# Mutating an antibody Fv against an Spx/MgsR family regulator

The binder covers one face of a helix, a neighboring strand and the adjoining loops of its target, an Spx/MgsR family RNA polymerase-binding regulatory protein from Cyclobacteriaceae. All structures and outcomes here come from computational prediction, and none has been measured.

Target sequence: MKKLSVFGIKNCNTMKKTFDFLNENNIPYQFIDYKKQAPDVALLEKFLEKVSLESLINKKGTTYKKLNEEDKQKMESENSALNMLSSNSSMIKRPIIEFPNGDLVLGFEPEKILSKVV

Starting antibody Fv: VH: QVQLKQSGPGLVQPSQSLSITCTVSGFSLTDQDIHWVRQSPGKGLEWLGVIEYDDEKHYNTPFTSRLSINKDNSKSQVFFKMNSLQSNDTAIYYCARSQEVGQFAFAYWGQGTLVTVSA VL: DILLTQSPVILSVSPGERVSFSCRASQSVGKKLHWYQQRTNGSPRLLIKYANQLVDGIPSRFSGSGSGTDFTLSINSVESEDIADYYCQQSDDFPLTFGAGTKLELK

Predicted structure:
């Protein structure tokens, strides 16, 4: 089985659940830490071929919540949002799981993950 | 090829310090965590602690006051230091690594370093 | 700390026999239970991870089963190179802990 790419930030409960699930189900992966290697605009554009901009944004963290109204407006359009996300990786949804065929699963969704590894 | 090579065996007098270097190859210390485990006649295999790829450290509770794990990513070296050794610290000390971050099954082990604390 | 109890302490078998090693955890660890082989003067060698996943390069005569608190490592036809100590390890909670081991001997 070819490896999944798992993007995120290692020290959160959702990521622990994701790692435990993949490991317990013998699903090989490589971890890509946003803090070490932030997704650039080109990678984010590739993700948007599969998912909506709204689904890609983590609005629950302090970085998003501290945005002024002008910057929150910029997060509503693709071009300006991608530049902000690539510069502020904590605003990117986690985990993002990329399958070898390019399909994505956003967040910890075990049934969706299993359906795509067959 | 992933390899972990440890500095050689040691004879330590009571209350002195132990230092072991684990030199890694075939991967970067910025990509993987390095764990330390010892094996003694009295307690068998014991997990001692970990230094993570991003320099975060976690120690098993009985060792927090006397254990220090550090690394130099550019030299591919992990440094294990334990102070105030006593006779029950006589053991074989290992550095070890899992296959991937987020796993805690140790797929790669150093050759071990026998440490003897004189009576 | 999660205690792992291995039984028996010593297994004595003839070549070609099936053998099973037991590991019991003091609380459920799910499938986060791993098995190691250690030959005389050797480092531990990972055989089985996450209860039942055979590690690449390990002979197919090794297998693992169980979940929760009761786990079994099996060798379906023991060979002379399998003479070693066998350990279980849990990774459900820190600190990571190991069993005391089972020694495999040939008759």
């Amino acid at each position: 089985m070819k490896k999944l790419s798992v993007f995120g930030i290692k020290n959160c409960n959702t990521m622990k659940k994701t790692f435990d699930f993949l490991n317990e189900n013998n699903i090989p992966y490589q971890f890509i830490d946003y803090k070490k290697q932030a997704p650039d605009v080109a990678l984010l554009e590739k993700f948007l071929e599969k998912v909506s901009l709204e689904s890609l944004i983590n609005k629950k963290g302090t970085t998003y919540k501290k945005l002024n109204e002008e910057d929150k407006q910029k997060m509503e359009s693709e071009n300006s949002a991608l530049n902000m996300l690539s510069s502020n990786s904590s605003m990117i949804k986690r985990p993002i799981i990329e399958f070898p065929n390019g399909d994505l699963v956003l967040g910890f969704e075990p049934e969706k993950i299993l359906s795509k590894v067959v | 090829q992933v390899q972990l090579k440890q500095s050689g065996p040691g004879l330590v007098q009571p209350s002195q310090s132990l230092s072991i270097t684990c030199t890694v190859s075939g991967f970067s210390l910025t990509d993987q965590d390095i764990h330390w485990v010892r094996q003694s006649p009295g307690k068998g295999l014991e997990w001692l602690g970990v230094i993570e790829y991003d320099d975060e450290k976690h120690y098993n509770t009985p060792f927090t006051s006397r254990l220090s794990i550090n690394k130099d990513n550019s030299k591919s070296q992990v440094f294990f230091k334990m102070n105030s050794l006593q006779s029950n610290d006589t053991a074989i000390y290992y550095c070890a690594r899992s296959q991937e971050v987020g796993q805690f099954a140790f797929a790669y082990w150093g050759q071990g370093t026998l440490v003897t604390v004189s009576a | 700390d999660i205690l792992l109890t291995q039984s028996p302490v010593i297994l004595s078998v003839s070549p070609g026999e099936r053998v099973s090693f037991s590991c019991r955890a003091s609380q459920s660890v799910g499938k986060k239970l791993h098995w190691y082989q250690q030959r005389t003067n050797g480092s531990p060698r990972l055989l089985i991870k996450y209860a039942n996943q055979l590690v690449d390069g390990i002979p197919s005569r090794f297998s693992g089963s169980g979940s929760g608190t009761d786990f079994t490592l099996s060798i379906n036809s023991v060979e002379s190179e399998d003479i070693a100590d066998y350990y279980c390890q849990q990774s459900d909670d820190f600190p990571l802990t190991f069993g005391a081991g089972t020694k495999l001997e040939l008759k």

The prefixes H: and L: mark the binder's heavy and light chains, and residues without a prefix belong to the target. Numbering runs sequentially along each chain.

The helix presents K16, F19, D20, N23 and E24, and the strand presents Y29, F31 and D33. The loops add K10, N11, N26 to P28, and K36. Each round mutates the working design, the best so far, and is compared with it.

## Round 1: H:E56Y + L:K31N

With H:E56Y in CDR-H2 and L:K31N in CDR-L1, predicted binding is much weaker. H:E56 originally forms a salt bridge with K10 and a hydrogen bond to N11, while L:K31 only grazes E24. The variant cannot be placed reliably, so its contacts are unknown. Removing an acid beside K10 is a plausible cause, although the two mutations cannot be separated. The starting design stays.

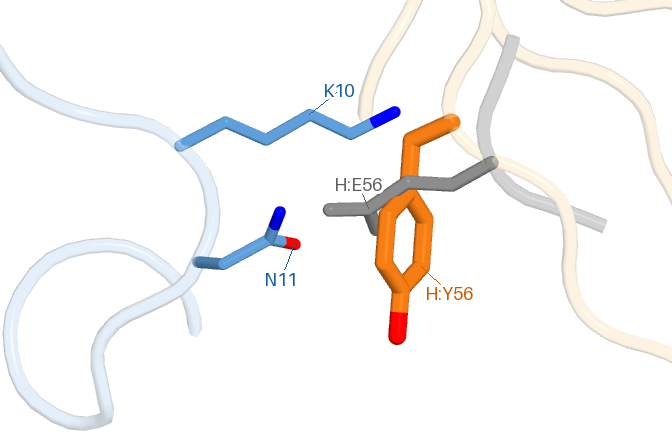
H:E56Y beside K10 and N11, with the old side chain in gray, the new one in orange and target residues in blue. These views use one predicted model apiece and draw its polar contacts as dashes; the discussion ignores those that don't recur across predictions.

## Round 2: H:G102Q

The CDR-H3 mutation H:G102Q is superior by the score. Glycine offers only a backbone hydrogen bond to N23. Glutamine keeps that bond and lays its side chain against F19, and covering this aromatic surface probably explains part of the gain.

Elsewhere, H:Y53 reaches K36, H:E100 forms a salt bridge with K3, and L:Y50 hydrogen-bonds to N23. H:E100 no longer rests on Y29, and H:V101 loses its backbone bond to that residue. H:G102Q enters the working design.

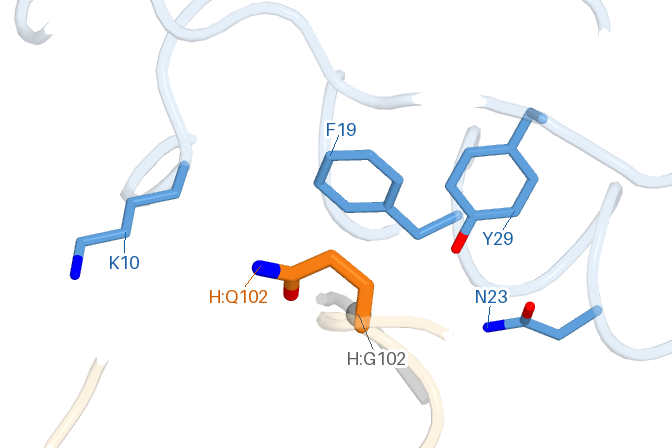
H:G102Q with target residues K10, F19, N23 and Y29.

## Round 3: H:D31S + H:Y53Q

Combining H:D31S in CDR-H1 with H:Y53Q in CDR-H2 gives what is expected to be a weaker binder. H:D31 pairs with the charge of K36, whereas serine makes no lasting contact. H:Y53 lies against K10, D33 and K36 and hydrogen-bonds to D33, but glutamine merely brushes F31, D33 and K36. Either loss could account for the decline, despite H:E100 returning to Y29. Neither mutation is kept.

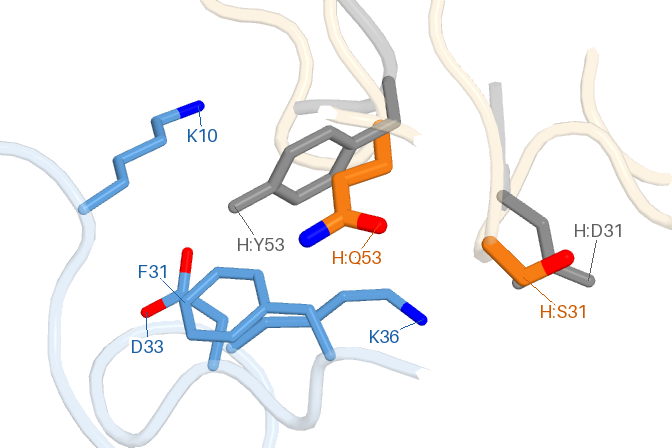
H:Y53Q and H:D31S with K10, F31, D33 and K36.

## Round 4: H:T30W

Predicted binding is essentially unchanged by H:T30W in CDR-H1. Both residues hydrogen-bond to K36 through the backbone, and the large indole ring adds no contact. The side chain appears to matter little here, and threonine stays.

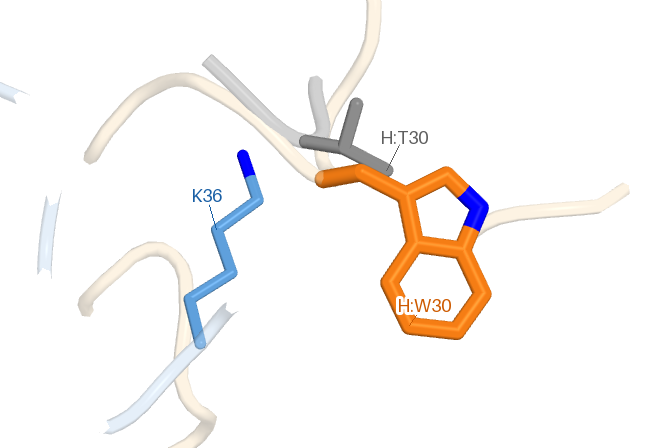
H:T30W next to K36.

## Round 5: H:E100Q + L:F94Y

A variant carrying H:E100Q in CDR-H3 and L:F94Y in CDR-L3 is expected to be a stronger binder. H:Q100 gives up the glutamate's salt bridge with K3, but hydrogen-bonds to N23 and rests against Y29. H:V101 regains its backbone bond to Y29 and also contacts F31, while L:Y50 loses its hydrogen bond to N23.

An amide can both donate and accept hydrogen bonds, which may suit this uncharged patch better than a carboxylate does. Neither L:F94 nor L:Y94 engages the target consistently, so the contacts point toward H:E100Q, although its effect is not isolated. Both mutations are carried forward.

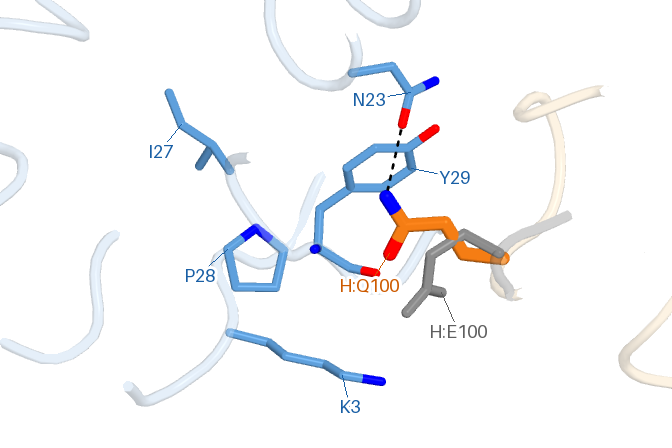
H:E100Q with K3, N23, I27, P28 and Y29.

## Round 6: H:E52Q + H:Q103H

Predicted binding is stronger with H:E52Q in CDR-H2 and H:Q103H in CDR-H3. At H:52, a salt bridge with K10 becomes a hydrogen bond. H:H103 stays against N23 but lacks the glutamine's hydrogen bond to it. Nearby, H:Y53 gains contact with F31, and H:Q100 meets P28 and bonds to the backbone of I27. L:K32 loses its close packing with D20.

The mutated residues' own contacts do not explain the gain, which may come from the closer fit of their neighbors. K10 also still has H:D54 and H:E56 as partners, so a third acid may be unnecessary. Both mutations join the working design.

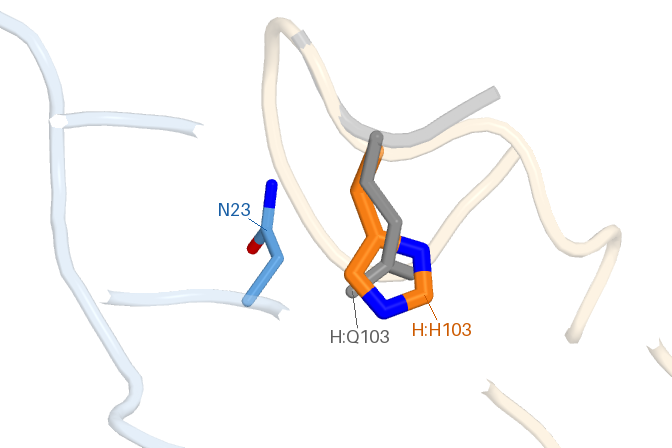
H:Q103H beside N23.

## Round 7: H:Y53W + L:Y50A

Pairing H:Y53W with L:Y50A in CDR-L2 is far inferior by the score. In the working design, H:Y53 touches K10, F31, D33 and K36 and hydrogen-bonds to D33, while L:Y50 covers N23 and E24 on the helix. No dependable binding geometry emerges for the variant. Tryptophan is bulkier and lacks the hydroxyl, and alanine removes the other ring altogether, so either could be responsible. Both tyrosines stay.

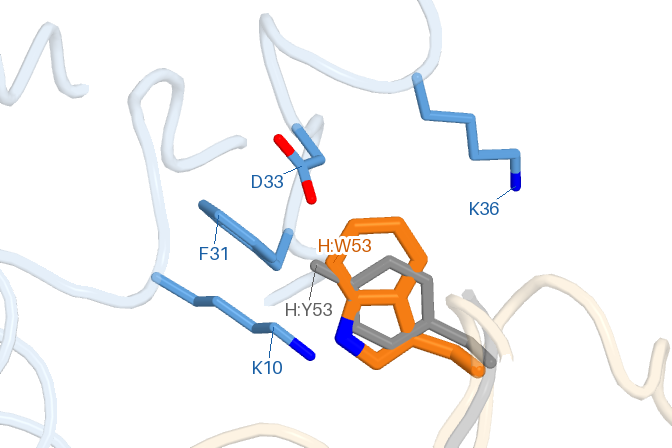
H:Y53W laid onto the working design's pose, with K10, F31, D33 and K36.

## Round 8: H:Y53R + H:E56D

Two CDR-H2 mutations, H:Y53R + H:E56D, give a much weaker predicted binder. The Fv adopts a different pose, in which arginine keeps none of the tyrosine's contacts. H:D56 lies against K10, retains the glutamate's salt bridge to it and adds another to K36, but also sits near the like charge of D33. The extra salt bridge does not appear to compensate for the lost ring and the shifted pose. The pair is discarded.

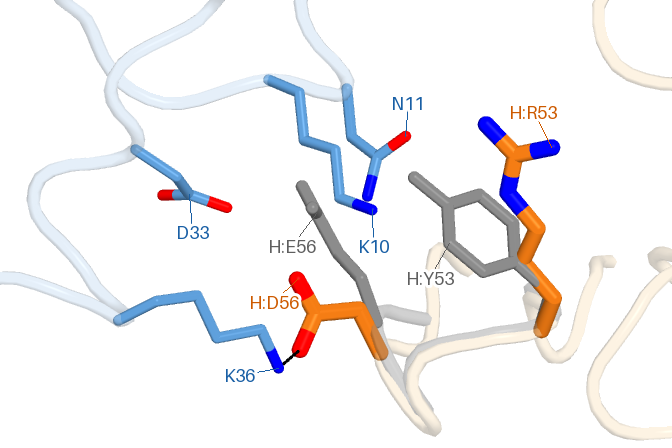
H:E56D and H:Y53R with K10, N11, D33 and K36, the old binder laid onto the new pose.

## Round 9: L:Y50N + L:Q53Y

In CDR-L2, L:Y50N + L:Q53Y makes predicted binding far weaker. L:N50 still touches E24 but no longer covers N23. L:Y53 contacts and hydrogen-bonds to N26, yet loses the bonds that glutamine makes to the backbone of N23 and E24. H:Q100 also slips off P28.

Backbone carbonyls at the end of a helix are good partners for a glutamine amide. A bond to N26 seems a poor exchange for those bonds and the ring over N23. The working design is unchanged.

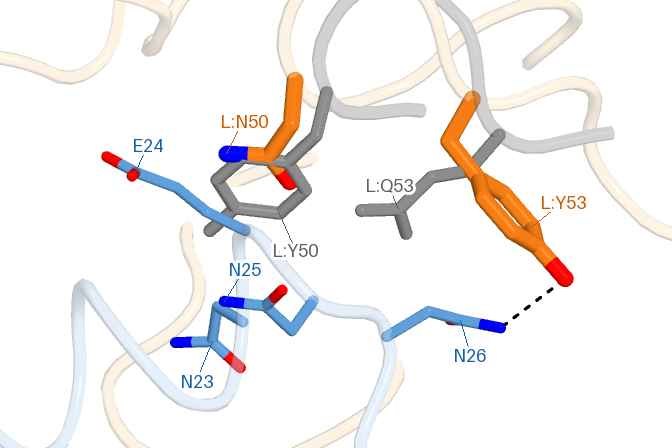
L:Q53Y and L:Y50N with N23, E24, N25 and N26.

## Round 10: L:Y50P

On its own, L:Y50P is far inferior by the score. The tyrosine normally lies across N23 and E24, and with proline the model cannot settle on a complex. This isolates L:50 as a sensitive position, although proline may distort the loop as well as remove the aromatic surface. The mutation is dropped.

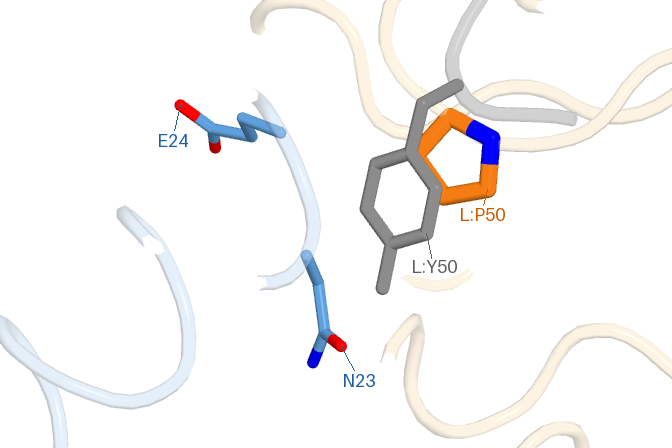
L:Y50P laid onto the working design's pose, with N23 and E24.

## Round 11: H:Q102N

Shortening the CDR-H3 side chain with H:Q102N is expected to weaken binding. Asparagine preserves both the F19 contact and the backbone bond to N23, so the differences lie elsewhere. H:Y53 leaves F31, and H:Q100 loses its bonds to N23 and the I27 backbone.

New hydrogen bonds from H:E56 to N11 and from H:H103 to N23, along with L:K31 settling against E24, apparently do not make up for this. Glutamine's extra length may let the loop reach F19 without displacing its neighbors, and H:Q102 is retained.

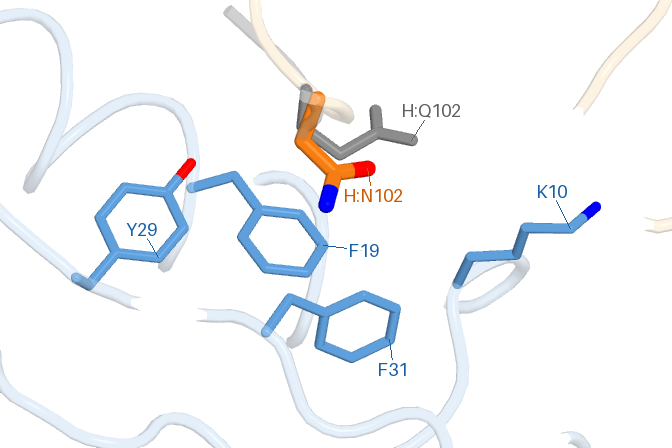
H:Q102N with K10, F19, Y29 and F31.

## Round 12: H:D31N + H:D54E

The variant with H:D31N in CDR-H1 and H:D54E in CDR-H2 is inferior by the score. Like serine earlier, asparagine at H:31 gives up the salt bridge with K36 and finds no stable replacement. H:E54 keeps the salt bridge with K10 and avoids the aspartate's proximity to D33. However, H:E56 loses its own bridge to K10, which H:Q102 now touches. The two lost charge pairs probably outweigh these gains, and both aspartates stay.

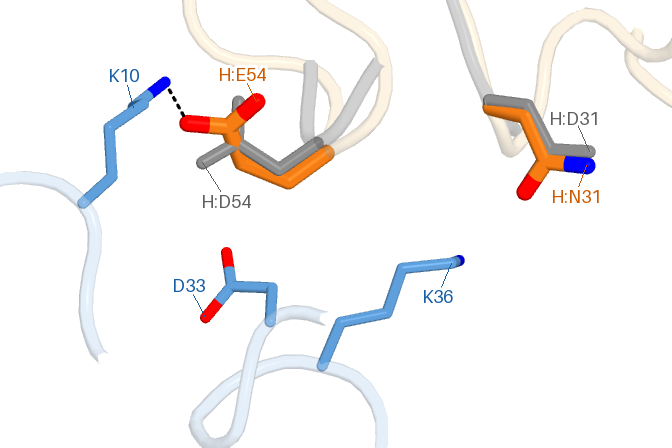
H:D54E and H:D31N with K10, D33 and K36.

## Round 13: H:Y53R + L:Y50L

Predicted binding is much weaker for H:Y53R + L:Y50L. The mutations remove the ring spanning K10, F31, D33 and K36 and the ring covering N23 and E24, and the resulting placement is too uncertain to yield contacts. Arginine may be repelled by the two lysines, and leucine lacks a flat face to lay on the helix. Neither is adopted.

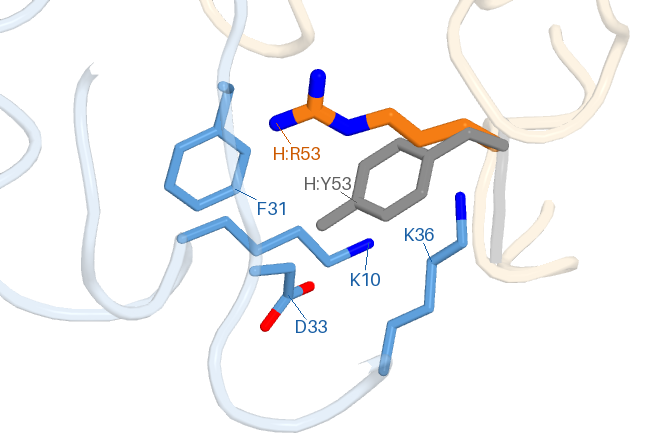
H:Y53R laid onto the working design's pose, with K10, F31, D33 and K36.

## Round 14: H:Y53I + H:D54E

With the adjacent CDR-H2 mutations H:Y53I + H:D54E, the Fv is expected to be a weaker binder. Isoleucine keeps only the F31 contact and cannot hydrogen-bond to D33. H:E54, like the aspartate, pairs with K10 and lies close to D33.

H:Q52 and H:E56 lose their bonds to K10, while H:D33 gains a salt bridge to it, H:Q102 touches it, and H:T30 meets K36. The H:E56 bridge disappears in both variants containing H:D54E, suggesting that the longer acid disturbs the arrangement around K10. The pair is not kept.

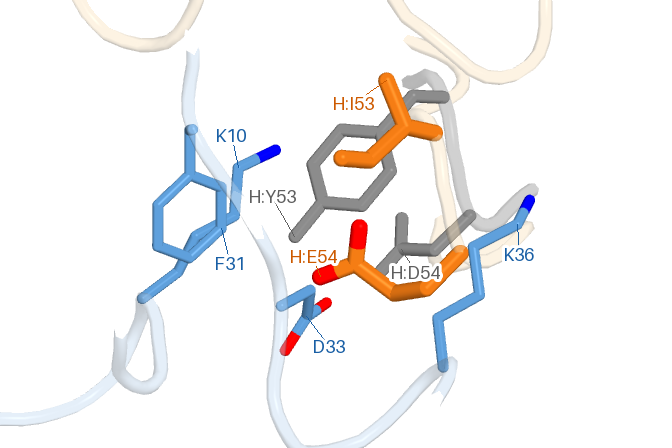
H:Y53I and H:D54E with K10, F31, D33 and K36.

## Round 15: H:Y53W + H:H103K

H:Y53W in CDR-H2 together with H:H103K in CDR-H3 is far inferior by the score. The tyrosine's contacts around D33 and the histidine's contact with N23 give way to a complex that cannot be modelled with confidence. Both tryptophan variants behave this way, which hints at a poor fit for the larger ring, although each carries a second mutation. The working design stands.

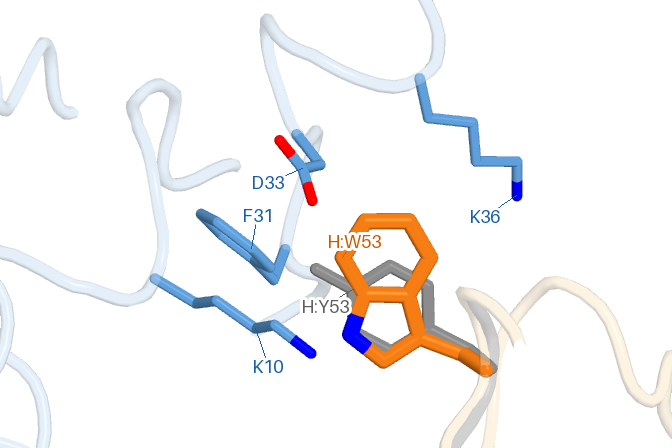
H:Y53W laid onto the working design's pose, with K10, F31, D33 and K36.

## The final design

The best design is the one reached in round 6, carrying H:E52Q + H:E100Q + H:G102Q + H:Q103H + L:F94Y. Its predicted binding is much stronger than that of the starting design, and its interface is modelled with confidence.

Final antibody Fv: VH: QVQLKQSGPGLVQPSQSLSITCTVSGFSLTDQDIHWVRQSPGKGLEWLGVIQYDDEKHYNTPFTSRLSINKDNSKSQVFFKMNSLQSNDTAIYYCARSQQVQHFAFAYWGQGTLVTVSA VL: DILLTQSPVILSVSPGERVSFSCRASQSVGKKLHWYQQRTNGSPRLLIKYANQLVDGIPSRFSGSGSGTDFTLSINSVESEDIADYYCQQSDDYPLTFGAGTKLELK

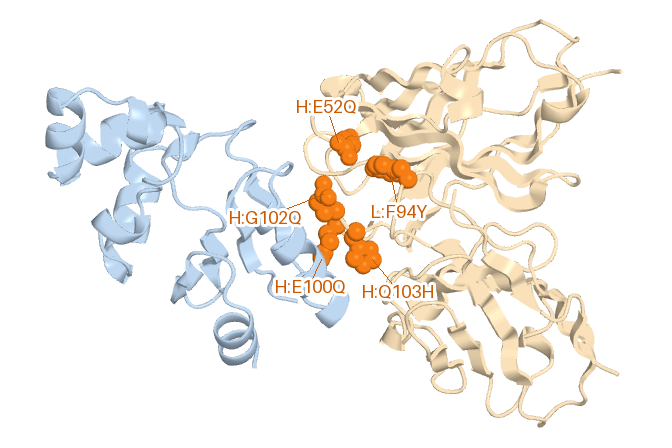
The final complex, with the target in pale blue, the binder in pale orange and side chains that differ from the start as orange spheres.

## What this target wants from a binder

Around the lysine loops, the predictions favor an aspartate at H:31 for K36, and H:D54 and H:E56 for K10, with neutral H:Q52 alongside. They favor tyrosine at H:53, where one side chain spans K10, F31, D33 and K36 and hydrogen-bonds to D33. Every replacement there is predicted to bind more weakly, although none is tested alone.

Between helix and strand, the predictions favor uncharged CDR-H3 residues. H:Q100 bonds to N23 and the backbone of I27 and Y29, H:V101 meets Y29 and F31, H:Q102 covers F19, and H:H103 rests on N23. Along the helix, the preferred residues are tyrosine at L:50 and glutamine at L:53. They are accompanied by a salt bridge from L:K32 to D20 and a hydrogen bond from framework residue L:K49 to N26, neither of which is probed by mutation.

The predictions argue against replacing the tyrosine at H:53 or L:50, removing the acid at H:31 or H:56, lengthening H:D54, or shortening H:Q102. Added bulk at H:30 brings no predicted benefit.